One lysine, set on a strand of the target, offered a binder both a positive charge and a stretch of accessible backbone. It belonged to a phosphate ABC transporter substrate-binding protein from Piscirickettsia, and the binder was a nanobody, numbered here sequentially along its chain.

The target sequence was: MKHLKTYALKLAFISFAIAPCSTVWAQSYEVIVNPINQMQPLSKGALQQLFLKQRTIAGYQIKSDGNKHLFNLIPIDNQSSESYQGFYLALMGWGISQVNTYWNNKRFSGSSLIPQGLANTQQVINYVAKHQAAISYIPIEDDSSQIRALQIIQ

The starting nanobody was: QVQLVETGGGLVQAGGSLRLSCAASGNISRFGLVGWFRQAPGKQRELVAAINSSGNTQYADSVKGRFTISRDNTKGSVYLQMNSLKPEDTAVYYCAADSGSLFHLKFEYWGRGTQVTVSS

The two are predicted to dock like this:
């Protein structure tokens, strides 16, 4: 019934969007996983390590017999320029040049750790909805019932 | 020692509804994962629905759209609302709880079960 009252909700909130040049965090991001993935919330540090490909982290689904079936998370970058730059700035305090330097150093090591990415938010949503192990991020205003938000704790 | 107690089972006509409740001897909110399972005579016990501490749910295909799992962390209870019941839903229903940790692959704690019988 009424999520259309999202308009009523925006009434309750909006004040941040109006602050002229003082709001560096106008864009909020949501970390998303496949709906089958029952993993617990991640810490911010674990999320950093995962997206920098420094750490393997498992998610899981519950099988019909009640057993957890584990899978390694596959981090997917959202390469729309706003989302890519905004996510790494929010997560690590890194500007785009620091991000590029990090990945360039990884490439010089001959690493197969080159990050996977998709061009835009809709491609990210579609991929995460279809792949049990995928983890990515989207602007919170682009949320979708096809995926689920993963809580990130400090 | 943790005890889980199911209530709300019984006999109901096809198309009817029941609400099962699960309470823990401690607070159910301490468990990262709570599930409802069922076992019909001669069949393997199967997952019906699960809910984690973040409120994310999972349902068996046979019950999607008809059953709803929820938790009330204030009361320390987990519920299974069962609507549009069919005779094939007849089973003993078990509540189970787990830390959500990856150190255990199976649910750690189980209730004794409550009978649900759906008559045609």
């Amino acid at each position: 019934m009424k999520h259309l009252k999202t308009y009523a909700l925006k009434l309750a909130f909006i004040s941040f969007a109006i602050a002229p040049c003082s709001t560096v965090w106008a864009q909020s991001y949501e970390v998303i996983v496949n709906p089958i993935n029952q993993m617990q919330p991640l810490s911010k540090g674990a999320l950093q390590q995962l997206f920098l490909k420094q750490r393997t982290i498992a998610g899981y689904q519950i099988k019909s017999d009640g057993n957890k079936h584990l899978f390694n998370l596959i981090p997917i970058d959202n390469q729309s320029s706003e989302s890519y730059q905004g996510f790494y700035l929010a997560l690590m305090g890194w500007g785009i040049s620091q991000v590029n330097t990090y990945w360039n150093n990884k490439r010089f090591s001959g690493s197969s750790l080159i990050p996977q990415g998709l061009a835009n938010t809709q491609q990210v949503i579609n991929y995460v909805a279809k792949h049990q192990a995928a983890i990515s991020y989207i602007p919170i205003e682009d949320d979708s019932s096809q995926i689920r938000a993963l809580q990130i704790i400090q | 020692q943790v005890q889980l107690v199911e209530t709300g089972g019984g006999l109901v006509q096809a198309g009817g509804s029941l609400r099962l409740s699960c309470a823990a001897s401690g607070n159910i909110s301490r468990f990262g994962l709570v599930g409802w399972f069922r076992q019909a005579p001669g069949k393997q016990r199967e997952l019906v629905a699960a809910i984690n501490s973040s409120g994310n749910t999972q349902y068996a295909d046979s019950v999607k759209g008809r059953f709803t799992i929820s938790r009330d962390n204030t009361k320390g209870s987990v519920y299974l609302q069962m609507n549009s019941l069919k005779p094939e839903d007849t089973a003993v229903y078990y509540c189970a709880a787990d830390s959500g940790s990856l150190f255990h692959l199976k649910f750690e704690y189980w209730g004794r079960g409550t009978q649900v019988t759906v008559s045609s």

Every structure and every change in binding came from computation, and none was measured.

That lysine was K68. The nanobody's CDR3 formed a salt bridge to it through D98 and backbone hydrogen bonds through S101, H104 and L105. From CDR2, N52 and N56 hydrogen-bonded to the target's Q38, while the binder's L33, L47 and L102 lay against the target's Y60 or I62.

With A50V+T57I+S99D as the first candidate, the predicted verdict for binding was improvement. In CDR2, V50 grazed the target's Q38 as well as I62, and position 57 still just brushed Q38. In CDR3, position 99 lost its backbone hydrogen bond to Q40. Elsewhere, the binder's L33 shifted from I62 to Y60, N52 released the Q38 backbone, and N56 and G100 gained hydrogen bonds with P35 and Y60, respectively. No single mutation could take the credit, and all three were carried forward.

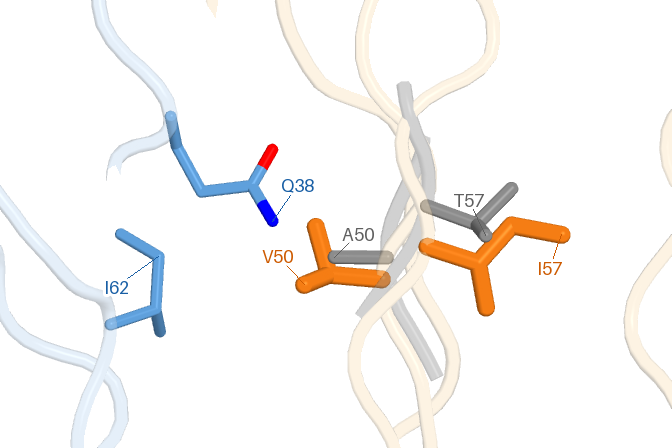
A50V and T57I are shown by Q38 and I62, with old side chains gray, new ones orange and target residues blue. These views use one predicted model apiece and draw its polar contacts as dashes; the text follows the consensus of the predictions, so the two can differ.

The G100N+L102Y candidate looked, in the model, like a far worse binder than the best design so far. G100 had bonded to the target's Y60 through its backbone, and L102 had nestled against Y60 and L70. The variant could not be placed reliably. Either larger residue might have crowded this part of CDR3.

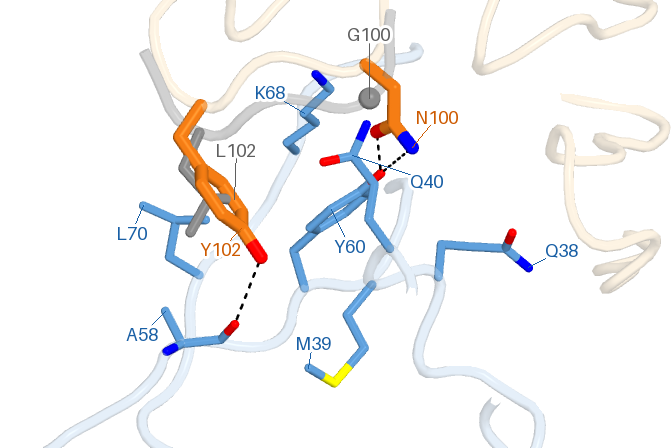
G100N and L102Y are shown near Y60, K68 and L70.

Following N52H, predicted binding was greatly reduced. The asparagine had hydrogen-bonded to the target's Q38, whereas histidine merely leaned on it. The binder's Q58 picked up a bond to Q38 but left I36, and N56 lost its bond to P35. The ring apparently could not reproduce the small amide's geometry.

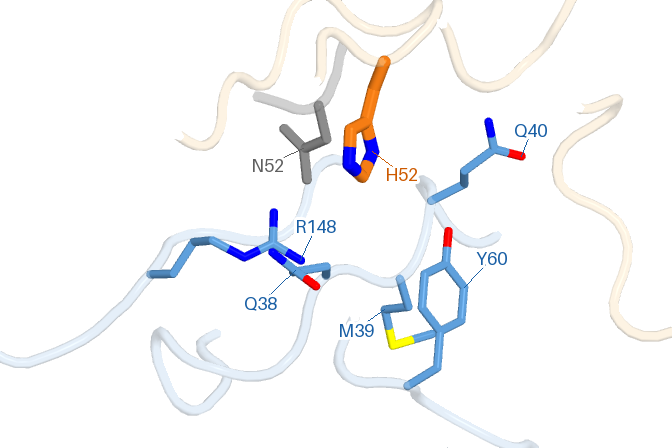
N52H is shown near Q38, M39 and Q40.

Set against the best design so far, S53T+L105F was computed to be inferior. Position 53 in CDR2 lost its faint touch on the target's Q40, while F105 kept the backbone bond to K68 and added contact with L70. The contacts did not clearly explain the decline, or which mutation caused it.

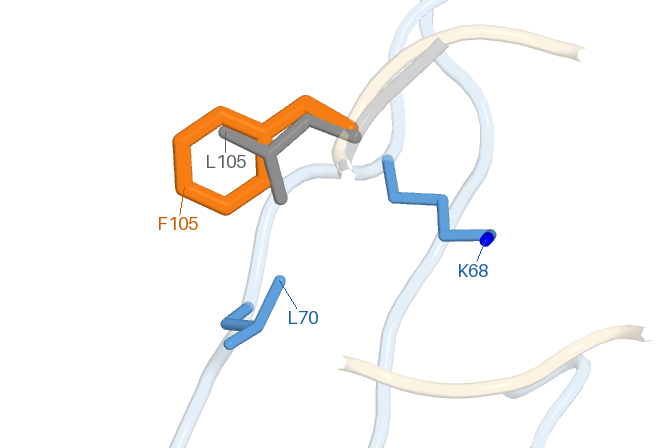
L105F is shown beside K68 and L70.

N52Y weakened predicted binding sharply. The original hydrogen bond to the target's Q38 gave way to a complex too uncertain to read. As with histidine, a ring seemed too bulky here.

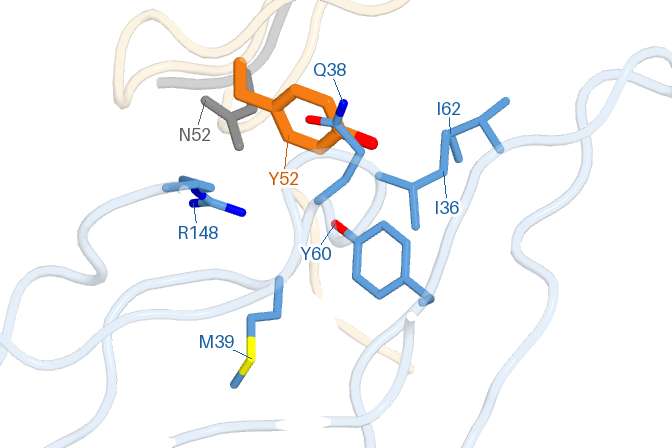
N52Y, laid onto the earlier design's pose, is shown near Q38, M39 and Y60.

When V50T+F107L was introduced, the computed verdict was severe impairment. V50 had lightly touched the target's Q38 and I62, and F107 in CDR3 had rested on I62. No dependable arrangement emerged for the variant. A more polar residue at 50 or a smaller one at 107 might have spoiled the greasy cover over I62.

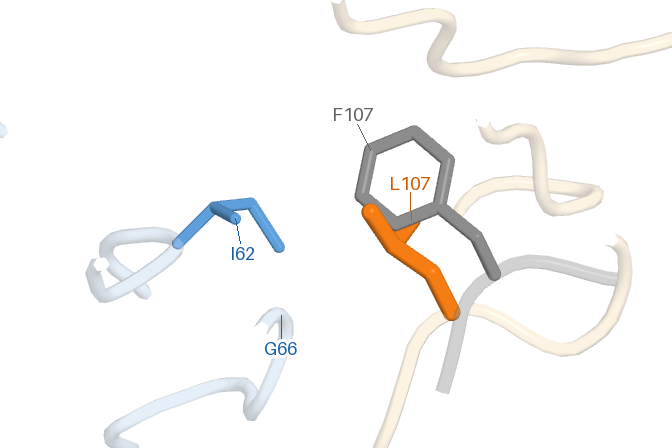
F107L is shown near I62 and G66.

The L33I candidate looked like neither a better nor a worse binder in the prediction. This CDR1 position traded the target's Y60 for Q38 and I62, while N52 regained the Q38 backbone and L102 reached A58. Either aliphatic shape seemed acceptable, and leucine stayed.

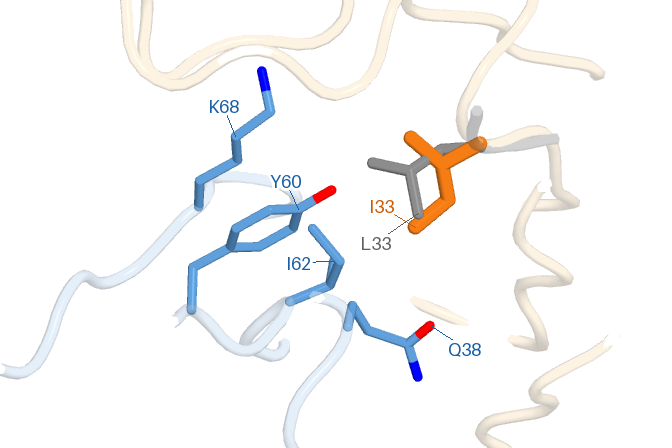
L33I is shown among Q38, Y60 and I62.

Following S54D, modelled binding was enhanced. The serine in CDR2 had only skimmed the target's R148, but aspartate formed a salt bridge with it. The binder's N52 also gained hydrogen bonds to Q40 and the Q38 backbone. Pairing opposite charges was the likely benefit, and D54 joined the best design so far.

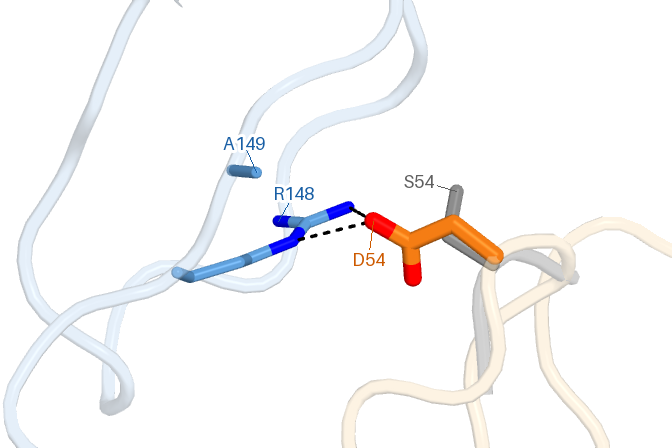
S54D is shown beside R148 and A149.

H104Q was compared with that design, and its predicted binding was about the same. Both residues bonded to the target's K68 through their backbone, which presumably left the side chain free to vary. Histidine was retained.

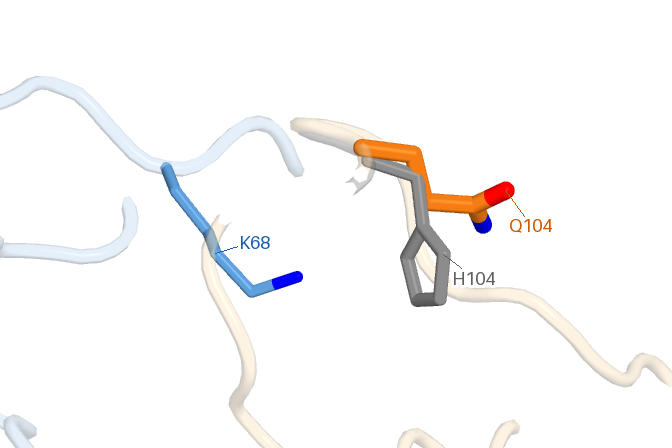
H104Q is shown beside K68.

R30I+H104Q had no appreciable effect on computed binding. Position 30 in CDR1 made no lasting contact with the target as either arginine or isoleucine, and Q104 again preserved the bond to K68. Neither mutation was kept.

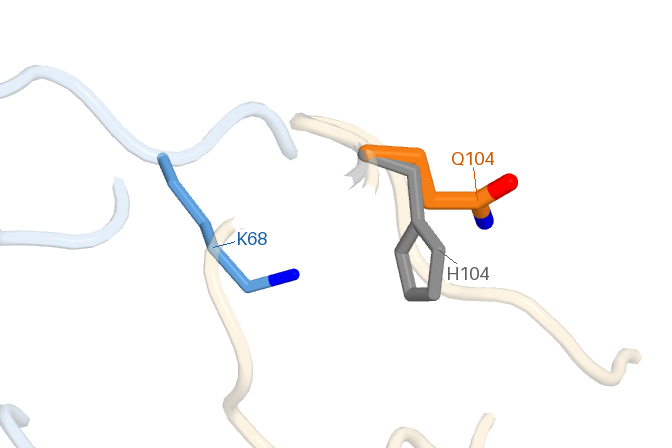
H104Q, from R30I+H104Q, is shown with K68.

When I57M+K106H was introduced, the predicted verdict was essentially no change, so it was set aside. Before and after, position 57 brushed the target's Q38, and position 106 in CDR3 skimmed G66, N67 and K68. Such glancing contacts probably asked little of either side chain.

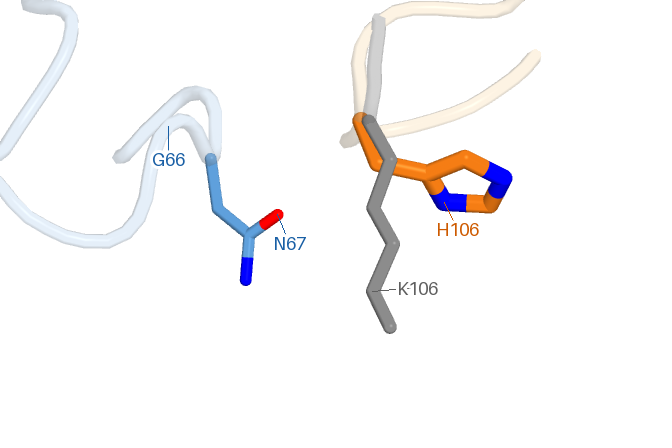
K106H is shown near G66 and N67.

The L33Y+N52H+L105Y candidate looked like a far worse binder in the model. L33 had lain against the target's Y60, N52 had bonded to Q38 and Q40, and L105 had paired with the K68 backbone. With rings at all three, no trustworthy complex was found. N52H had been damaging alone, so the tyrosines could not be judged.

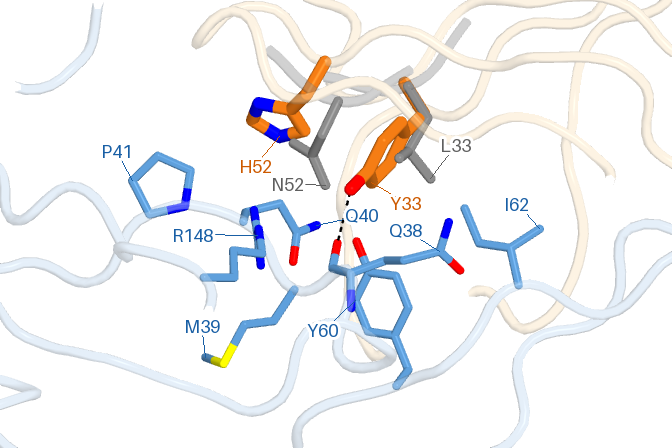
L33Y and N52H are shown near Q38, Q40, Y60 and I62.

Following R30I+I57T+H104Q, predicted binding was practically unaltered, and the mutations were dropped. Position 30 still had no stable partner, 57 still grazed the target's Q38, and 104 kept its backbone bond to K68.

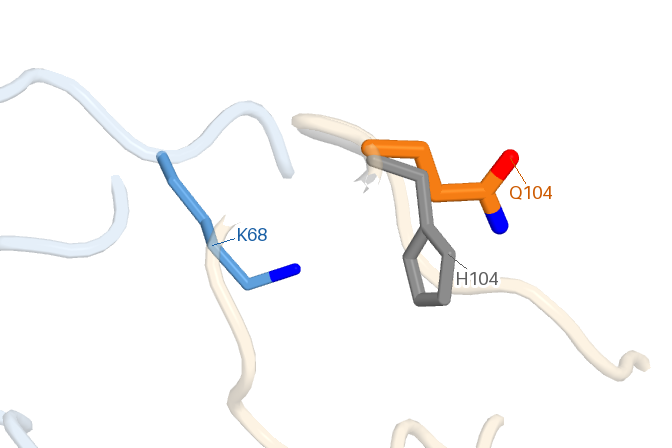
H104Q, from R30I+I57T+H104Q, is shown with K68.

I57T alone was set against the best design so far, and its computed binding was hardly distinguishable. Threonine added a faint touch on the target's P35 to the one on Q38. Isoleucine stayed, although this result suggested that it had contributed little to the first candidate's gain.

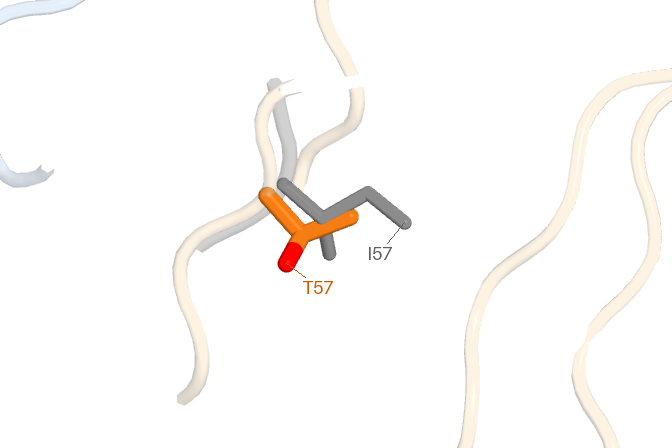
I57T is shown, with no target residue close enough to be drawn.

G100D+S101G+L102M greatly weakened modelled binding. D100 lay against the target's Q40 instead of bonding to Y60, and M102 left Y60 and L70 for A58, though G101 kept the backbone bond to K68. The binder's G32 and S53 gained bonds to Q40, while N52 lost its bonds to Q40 and the Q38 backbone. Losing the CDR3 hold on Y60 was a plausible cause, but no one mutation could be blamed.

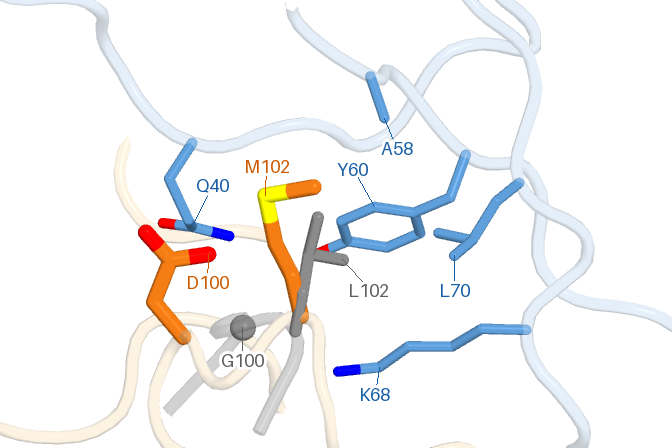
G100D and L102M are shown near Q40, A58, Y60 and L70.

When N52Y was introduced again, now alongside D54, the predicted verdict was severe impairment. Asparagine had bonded to the target's Q38 and Q40, and the tyrosine variant had no credible placement. The nearby aspartate evidently did not make up for the ring.

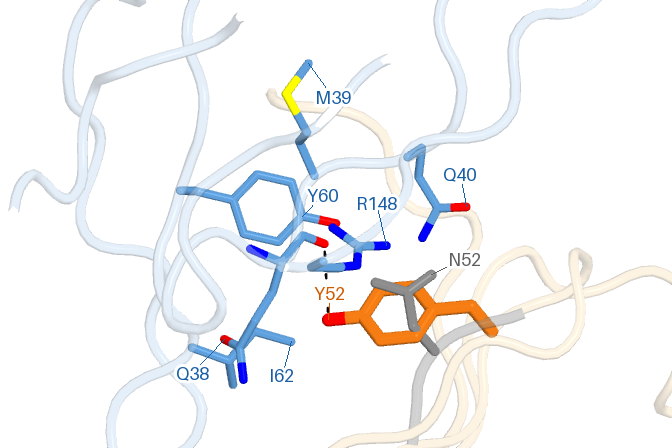
N52Y is shown near Q38, Q40 and R148.

The G32A+I57T candidate looked like a better binder in the prediction, and both mutations were kept. Position 32 in CDR1 only grazed the target's Q40 before and after, and T57 again brushed P35 and Q38. Since I57T alone had been neutral, the gain pointed to G32A. The contacts did not explain it, though alanine might have steadied the loop by restricting its backbone.

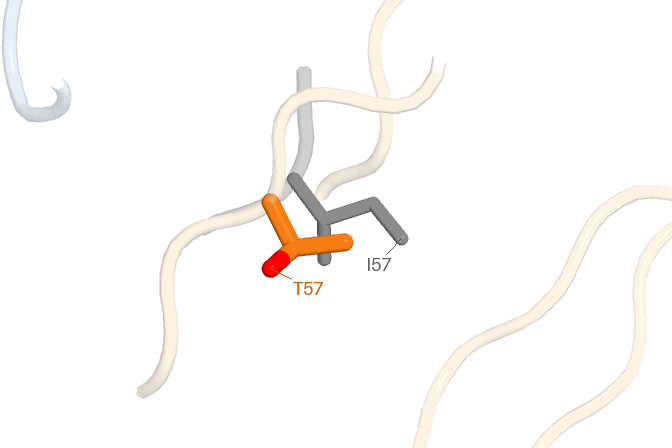
I57T, from G32A+I57T, is shown with no target residue near enough to draw.

That candidate was the best overall, with a confidently modelled interface and predicted binding far better than the start. It carried G32A+A50V+S54D+S99D, with position 57 back at threonine.

Its sequence was: QVQLVETGGGLVQAGGSLRLSCAASGNISRFALVGWFRQAPGKQRELVAVINSDGNTQYADSVKGRFTISRDNTKGSVYLQMNSLKPEDTAVYYCAADDGSLFHLKFEYWGRGTQVTVSS

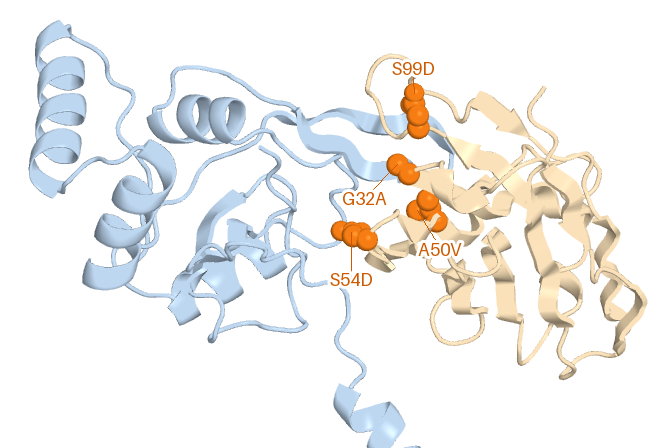
The final complex shows the target in pale blue, the binder in pale orange and side chains that differ from the start as orange spheres.

So what did this target want? The predictions favored small polar side chains in CDR2: asparagine at 52, together with N56, bonding to the target's Q38, and aspartate at 54 facing R148. In CDR3, the favored design kept D98 against K68, with backbone bonds to that lysine from 101, 104 and 105. Around the target's Y60, I62 and L70, it used hydrophobic residues, namely L33, L47, V50, L102 and F107, along with glycine at 100. Alanine seemed preferable at the binder's position 32, while 30, 57, 104 and 106 tolerated the substitutions tried. The clearest thing to avoid was a ring at 52. The predictions also disfavored changing G100 and L102 together, V50T+F107L and, less strongly, S53T+L105F.